# Mutations in a minibinder against a bacterioferritin-associated ferredoxin

An exposed helical leucine, with an isoleucine and a methionine close by and several lysines and arginines around them, marks the binding site on the bacterioferritin-associated ferredoxin from Bacillota. An 84-residue minibinder meets this surface with two helices and a loop. All structures and binding outcomes here are computed predictions, not laboratory measurements.

Target sequence: MENNNVNPEIMDKLTKVCICKAISRAKIKDAIRDGARTMDEVKKATGAGTGCCGGSRCVFKIQQLIEQYNNGEYK

Starting binder sequence: SDAWVNLFRQMFNNLLKENAGLSKKDQREDAKIFLKSYVKYADAQINGEEDSDDDDFDIDAVKNEETRKIRDESRDYIDEQLPD

Computed backbone of the complex, before any changes:
């Protein structure tokens, strides 16, 4: 909190990918780091995109996070 | 404090870039959700408490004066960036 630069770990914690389940970007990224590589695996590991969310918006965000991991944009 | 509000502005500018393809309505909705998450996190840090994962936080019921200032000034910034 004392750092004036944007801390990506805090940004990930505060950014919600799934509004209905309050699933943060940090939780989605952790699931991917732990071995989830497909949309279905991420949904199973986190609960994101299940019924309540409708799926289309959060699916787009999750796909971006999977691709970013595959491209080495975060580890 | 001013440090918390400055951090909010930096993070919110980042959110606006990520959300540039969304409608104004969706951008405002995401802004409200982000503000709630940020203020909840800030309040927990200021009070020395654990930030919970539940979503029952009432941003309008915050009693701590520093947290209320952070909320109000951050909300003003949202209104400046996403006017009706």

Each candidate is built on, and compared with, the best design so far, called the template. Mutations always refer to the binder. Both chains begin with a methionine at position 11, so these are distinguished as binder M11 and target M11.

## L7P/Y41E/D51N

In the starting template, binder L7 grazes target N5, binder Y41 rests on target I10 and L14, and binder D51 forms a salt bridge with target K13. Replacing all three is predicted to impair binding. The candidate has no reliable bound position, so its contacts cannot be read. Proline may distort helix 1, and glutamate may suit the nonpolar patch poorly, but neither effect is isolated.

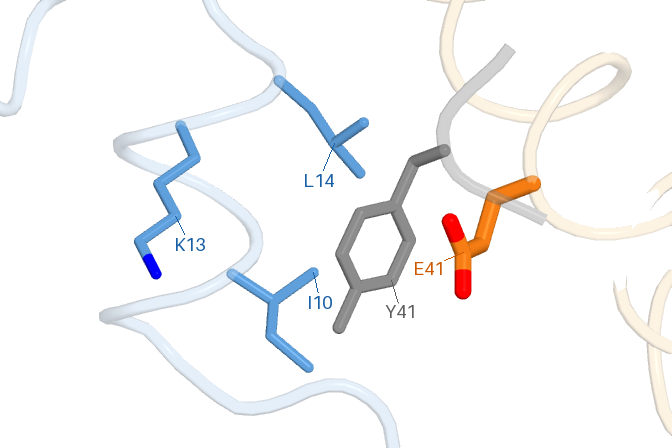
Y41E beside target I10, K13 and L14, with the old side chain in gray, the new one in orange and target residues in blue. In every panel, a dashed line is a polar contact in that particular model; some don't hold up in repeat predictions, and the text doesn't count them.

## L22V/D30E/Y41R

Binder L22, in a loop, lies at the edge of target R57, which pairs with binder D30 on helix 2; binder Y41 covers target I10 and L14. The combination is predicted to be tolerated, and the template stays. Binder V22 now contacts target R57, binder E30 bridges target R57 and K61, and binder R41 keeps only target I10. Glutamate preserves the negative charge, and arginine's aliphatic stem may partly stand in for the ring.

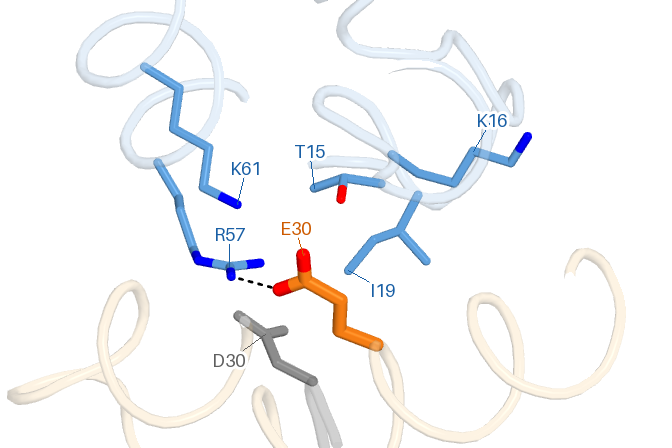
D30E among target T15, K16, I19, R57 and K61.

## D30L/F34L

Leucines replace binder D30, the partner of target R57, and binder F34, which lies against target M11 and L14. Predicted affinity falls, and the binder cannot be placed with confidence. Removing an acid beside a basic patch is a plausible cause, although the lost ring may contribute.

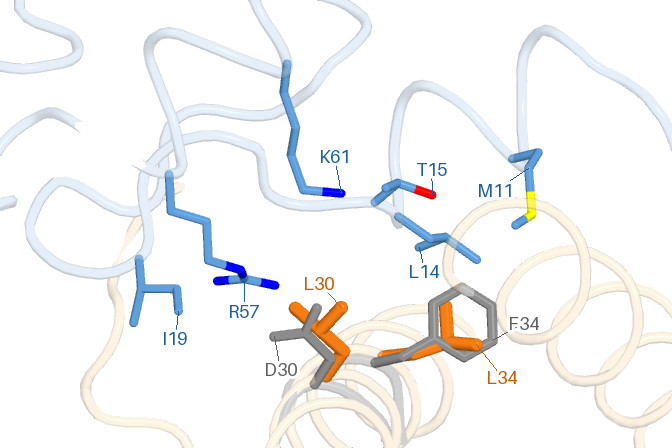
F34L and D30L, overlaid on the template's pose, with target M11, L14, T15, I19, R57 and K61.

## W4F/R9K/D43A

Binder W4 and R9 on helix 1 and D43 on helix 2 make no persistent contact with the target. With all three mutated, the modelled interaction is essentially unchanged, and the template is retained. The new side chains also stay clear of the target, which probably explains the tolerance, though binder L22 picks up a contact with target F60.

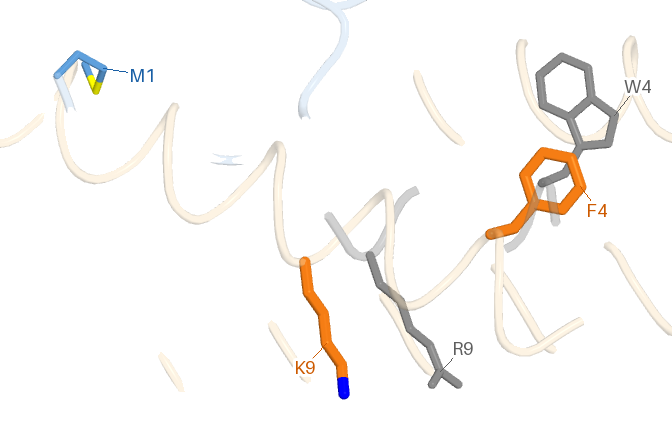
W4F and R9K, shown with target M1.

## F34D

Aspartate takes the place of the binder ring that leans on target M11 and L14. Predicted affinity holds about level, and the mutation is not carried forward. Binder D34 hydrogen-bonds to the backbone of target K16, and the pose shifts: binder W4 and L7 reach target V6, binder D26 gains a backbone hydrogen bond with target R57, and binder M11 leaves target I10. The new contacts may offset the lost packing.

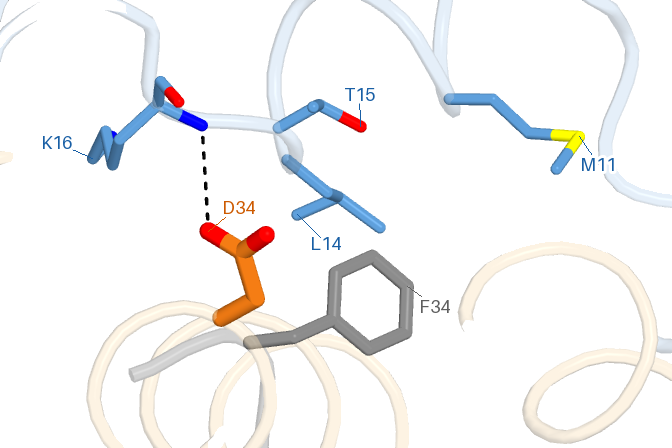
F34D next to target M11, L14, T15 and K16.

## E18P/D30A/F34D

Here F34D accompanies mutations of binder E18 and D30, which form salt bridges with target R25 and R57, respectively. The modelled interaction gets weaker, and no dependable pose emerges. Since F34D alone is tolerated, suspicion falls on the two lost acids and the proline in helix 1, either by themselves or together with F34D.

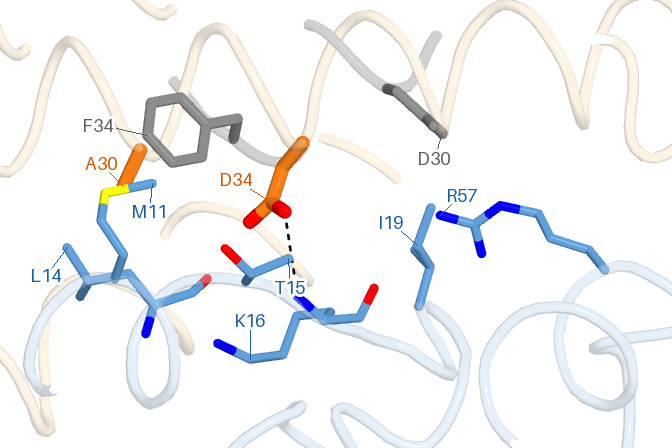
F34D and D30A with target M11, L14, T15, K16, I19 and R57.

## W4Q/Q10H/Y38P

Binder W4 has no regular partner, binder Q10 skims target N4, N5 and V6, and binder Y38 sits against target L14. This set is predicted to be damaging, and it leaves the binder's placement uncertain. Y38P is the likeliest cause, because proline removes an interface ring and lacks the backbone NH that would support helix 2.

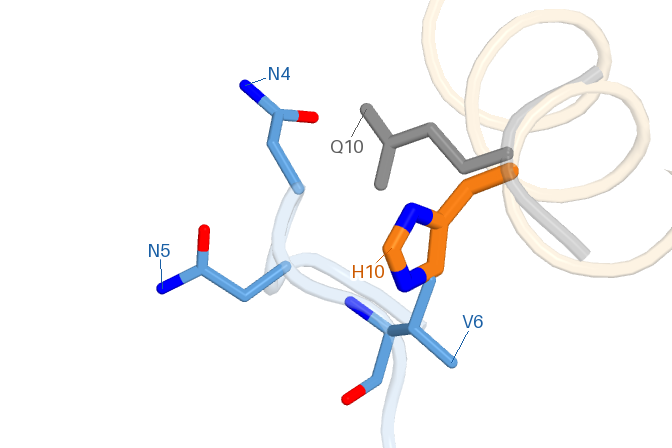
Q10H, superimposed on the template's pose, near target N4, N5 and V6.

## D51Y

Tyrosine replaces the binder loop aspartate that pairs with target K13. The mutation is predicted to improve binding, and this candidate becomes the template. Binder Y51 gives up the salt bridge and settles against target L14, while binder D26 gains a salt bridge with target R57. Covering the leucine with another ring appears to be worth more than an ion pair in a loop, though the new bridge may also help.

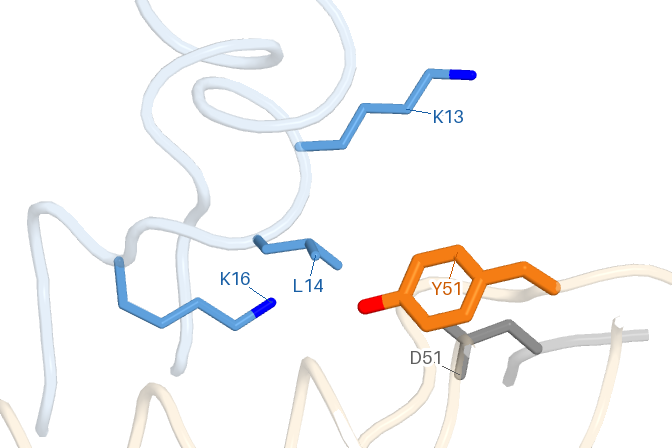
D51Y alongside target K13, L14 and K16.

## D55E

Binder D55, a loop residue touching target A22, is lengthened by one methylene group. The change is predicted to be neutral and is not adopted. Binder E55 makes no lasting contact, which suggests that the contact with target A22 contributes little.

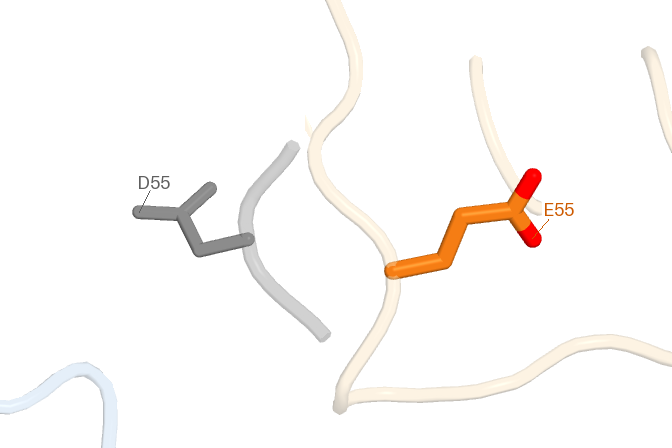
D55E with the old binder laid onto the new pose and no target residue near enough to draw.

## E18D/L22Y/D30I

In the template, binder E18 pairs with target R25, while binder L22 and D30 meet target R57 through packing and a salt bridge, respectively. Mutating them together is predicted to impair binding. In a shifted pose, binder D18 has no stable partner, binder Y22 stays on target R57, and binder I30 meets target I19. Binder D26 also loses target R57, and binder M11 loses target I10. The missing salt bridges probably outweigh the new packing.

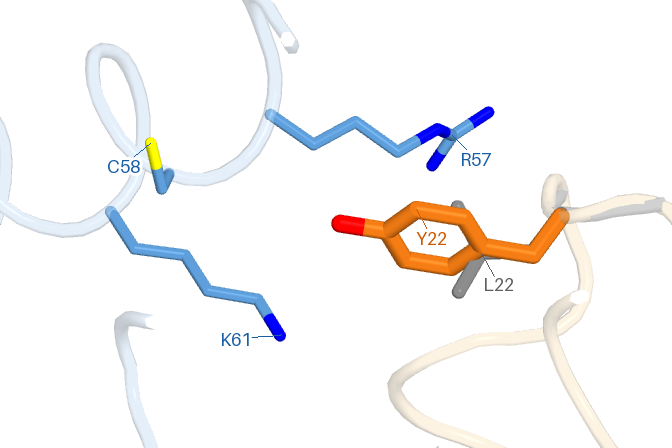
L22Y near target R57, C58 and K61, with the old binder overlaid on the new pose.

## L15K/F34I

Binder L15 on helix 1 and F34 on helix 2 both touch target M11, and the ring also reaches target L14. Predicted affinity falls sharply when both are replaced, with no trustworthy pose to inspect. Because position 34 accepts even aspartate in the starting design, a lysine charge pressed against the target methionine is the more likely problem, although β-branched isoleucine could add to it.

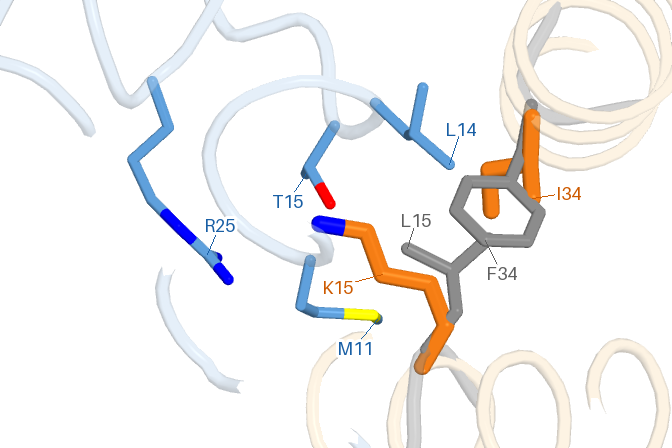
L15K and F34I, laid onto the template's pose, with target M11, L14, T15 and R25.

## M11L/N14W/S37W

Binder M11 spans target V6, I10 and M11; binder N14 brushes target V6 and M11; and binder S37 abuts target L14. The modelled interaction gets weaker with these three mutations. Binder L11 no longer reaches target I10, binder W14 lies on target M11, and binder W37 meets target K16 instead of L14. Leucine's shorter reach or tryptophan's bulk at position 37 may loosen the fit over the nonpolar patch.

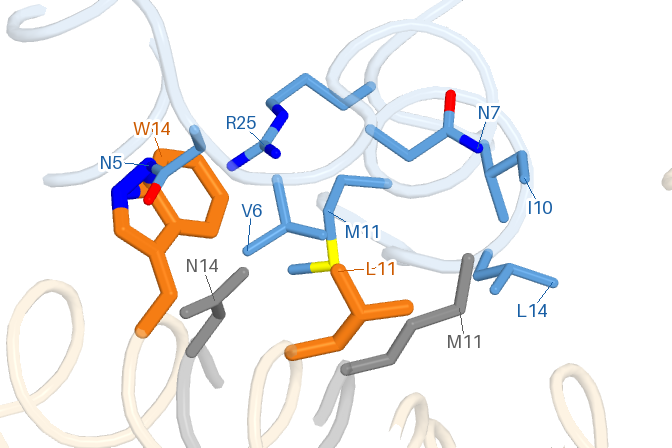
M11L and N14W with nearby target residues, including V6, I10, M11 and L14.

## M11I/E18Q/N19H

These helix 1 mutations alter binder M11, which covers target V6, I10 and M11, binder E18, which pairs with target R25, and binder N19, which just reaches target K61. Together they are predicted to be severely damaging, and the complex has no well-defined arrangement. Exchanging flexible methionine for a branched side chain while neutralizing the glutamate may cost both packing and charge pairing.

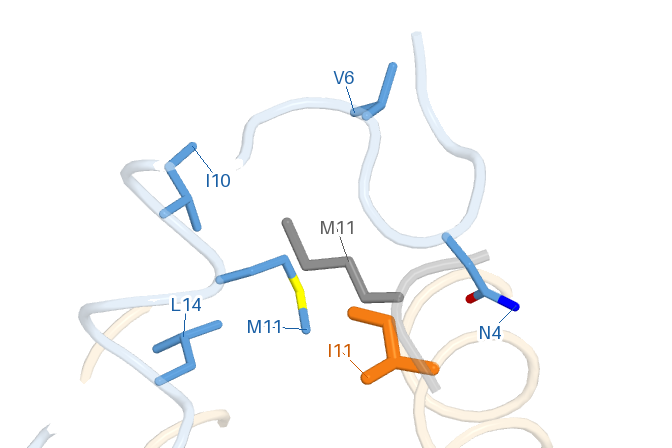
M11I among target N4, V6, I10, M11 and L14.

## Q10F/D55N

Binder Q10 lightly touches target N3 through V6, and binder D55 rests on target A22. Predicted affinity falls for this pair. Binder F10 finds no steady partner, while binder N55 hydrogen-bonds to the backbone of target I19. Elsewhere, binder E18, L22 and D30 gain contacts with target Q64, F60 and R57, respectively, but binder M11 leaves target I10 and binder D26 loses its packing and salt bridge with target R57. These indirect losses may account for the decline.

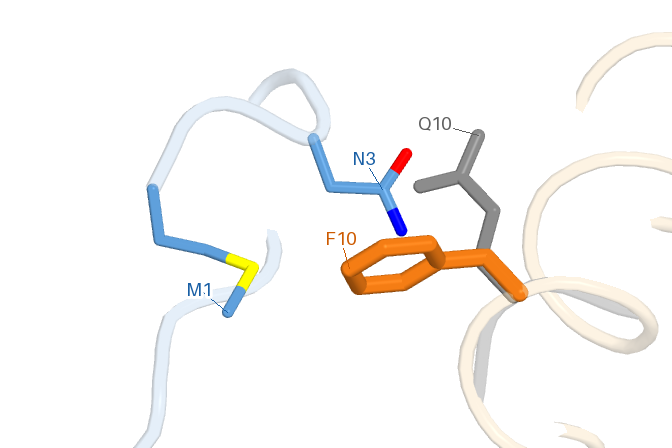
Q10F near target M1 and N3, with the old binder superimposed on the new pose.

## N14Q/I33A

Binder N14 makes only glancing contact with target V6 and M11, and binder I33 on helix 2 presses on target K16 and I19. Predicted affinity rises markedly, and both mutations join D51Y in the template. Binder Q14 now lies against target M11, while binder A33 keeps only target I19. Binder E29 gains a salt bridge with target R57, and binder S37 hydrogen-bonds to the backbone of target L14. Alanine may let helix 2 sit closer while glutamine extends the reach of helix 1, but their contributions cannot be separated.

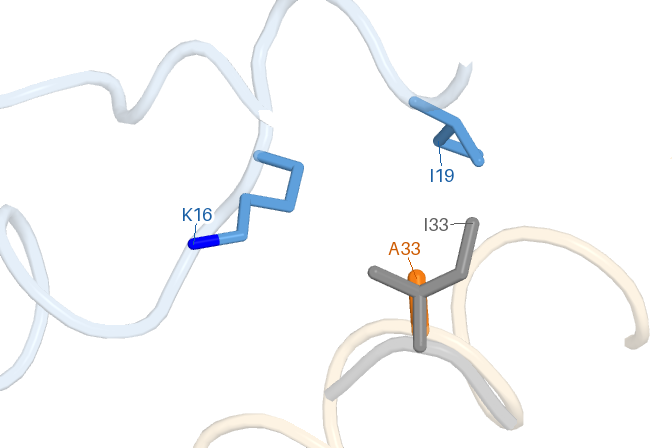
I33A facing target K16 and I19.

## D2P/Y38F/N64D

Binder D2, at the start of helix 1, and N64, in a loop, have no consistent target contact; binder Y38 touches target L14. The combination is predicted to be advantageous, and all three mutations enter the template. Binder F38 remains on target L14, and binder P2 and D64 remain without partners. Dropping a hydroxyl beside a nonpolar side chain could help, but the unchanged contacts do not explain the gain.

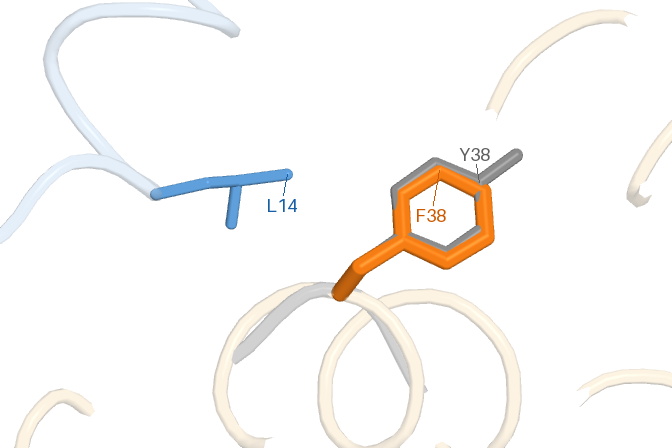
Y38F beside target L14.

## L15F

Phenylalanine replaces the binder leucine that lies against target M11. The modelled interaction is about as strong as before, so the template keeps leucine. The ring only grazes target M11, and binder D30 takes over from binder E29 in touching target I19. A larger nonpolar residue seems to be accommodated without packing any better.

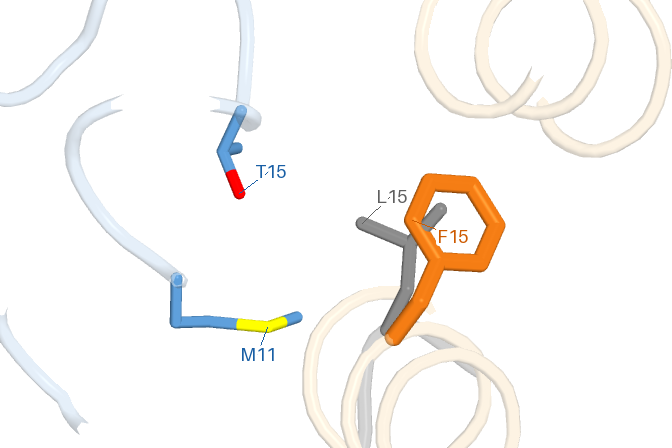
L15F with target M11 and T15.

## Q14Y

Binder Q14, in contact with target M11, becomes tyrosine. The mutation is predicted to be tolerated, and the template is unchanged. Binder Y14 reaches both target V6 and M11, but binder M11 loses target L14 and binder L15 loses target M11. The ring appears to gain contact at its neighbours' expense.

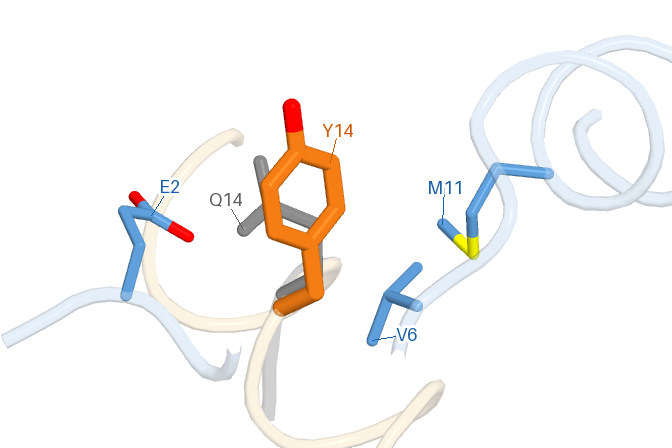
Q14Y near target E2, V6 and M11.

## D2P/N14Q/I33A/Y38F/D51Y/N64D

The best design of the series carries these six mutations. It is predicted to bind far better than the starting binder, and its interface is modelled with confidence.

Final binder sequence: SPAWVNLFRQMFNQLLKENAGLSKKDQREDAKAFLKSFVKYADAQINGEEYSDDDDFDIDAVKDEETRKIRDESRDYIDEQLPD

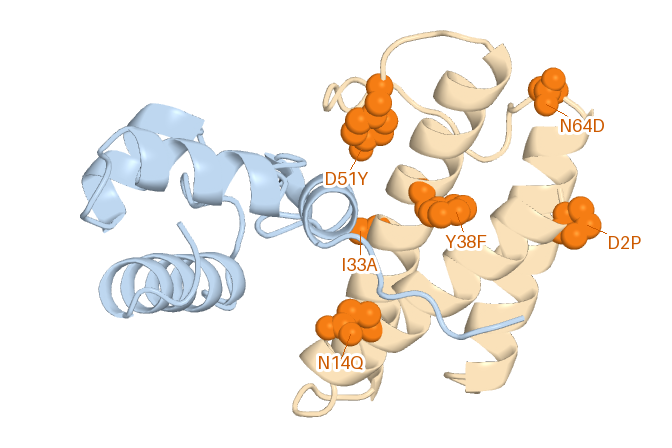
The whole final complex, with the target in pale blue, the binder in pale orange and side chains that differ from the start as orange spheres.

The predictions favor broad nonpolar coverage of target L14 and its neighbours V6, I10 and M11. Binder F34, F38, Y41 and Y51 surround the leucine with rings, and the predicted benefit of tyrosine at position 51 is the only one traced to a single mutation. Not every ring is essential, since F34D and a combination containing Y41R are predicted to be tolerated. From helix 1, the favored residues are a flexible methionine at 11, glutamine or tyrosine at 14, and leucine or phenylalanine at 15. Small residues at binder positions 33 and 37 appear to suit a close approach of helix 2, with serine hydrogen-bonding to the target backbone.

Around this patch, the predictions favor acids facing the target's basic residues: binder E18 for target R25, and binder D26, E29 and D30 for target R57, with position 30 also reaching target K61 and accepting glutamate. Every candidate that replaces binder E18 or M11, or removes the charge at position 30, has lower predicted affinity, although each carries other mutations too. With the same caution, the predictions argue against lysine at binder position 15, tryptophan at 37, glutamate at 41, and proline in the interface-facing stretches of either helix.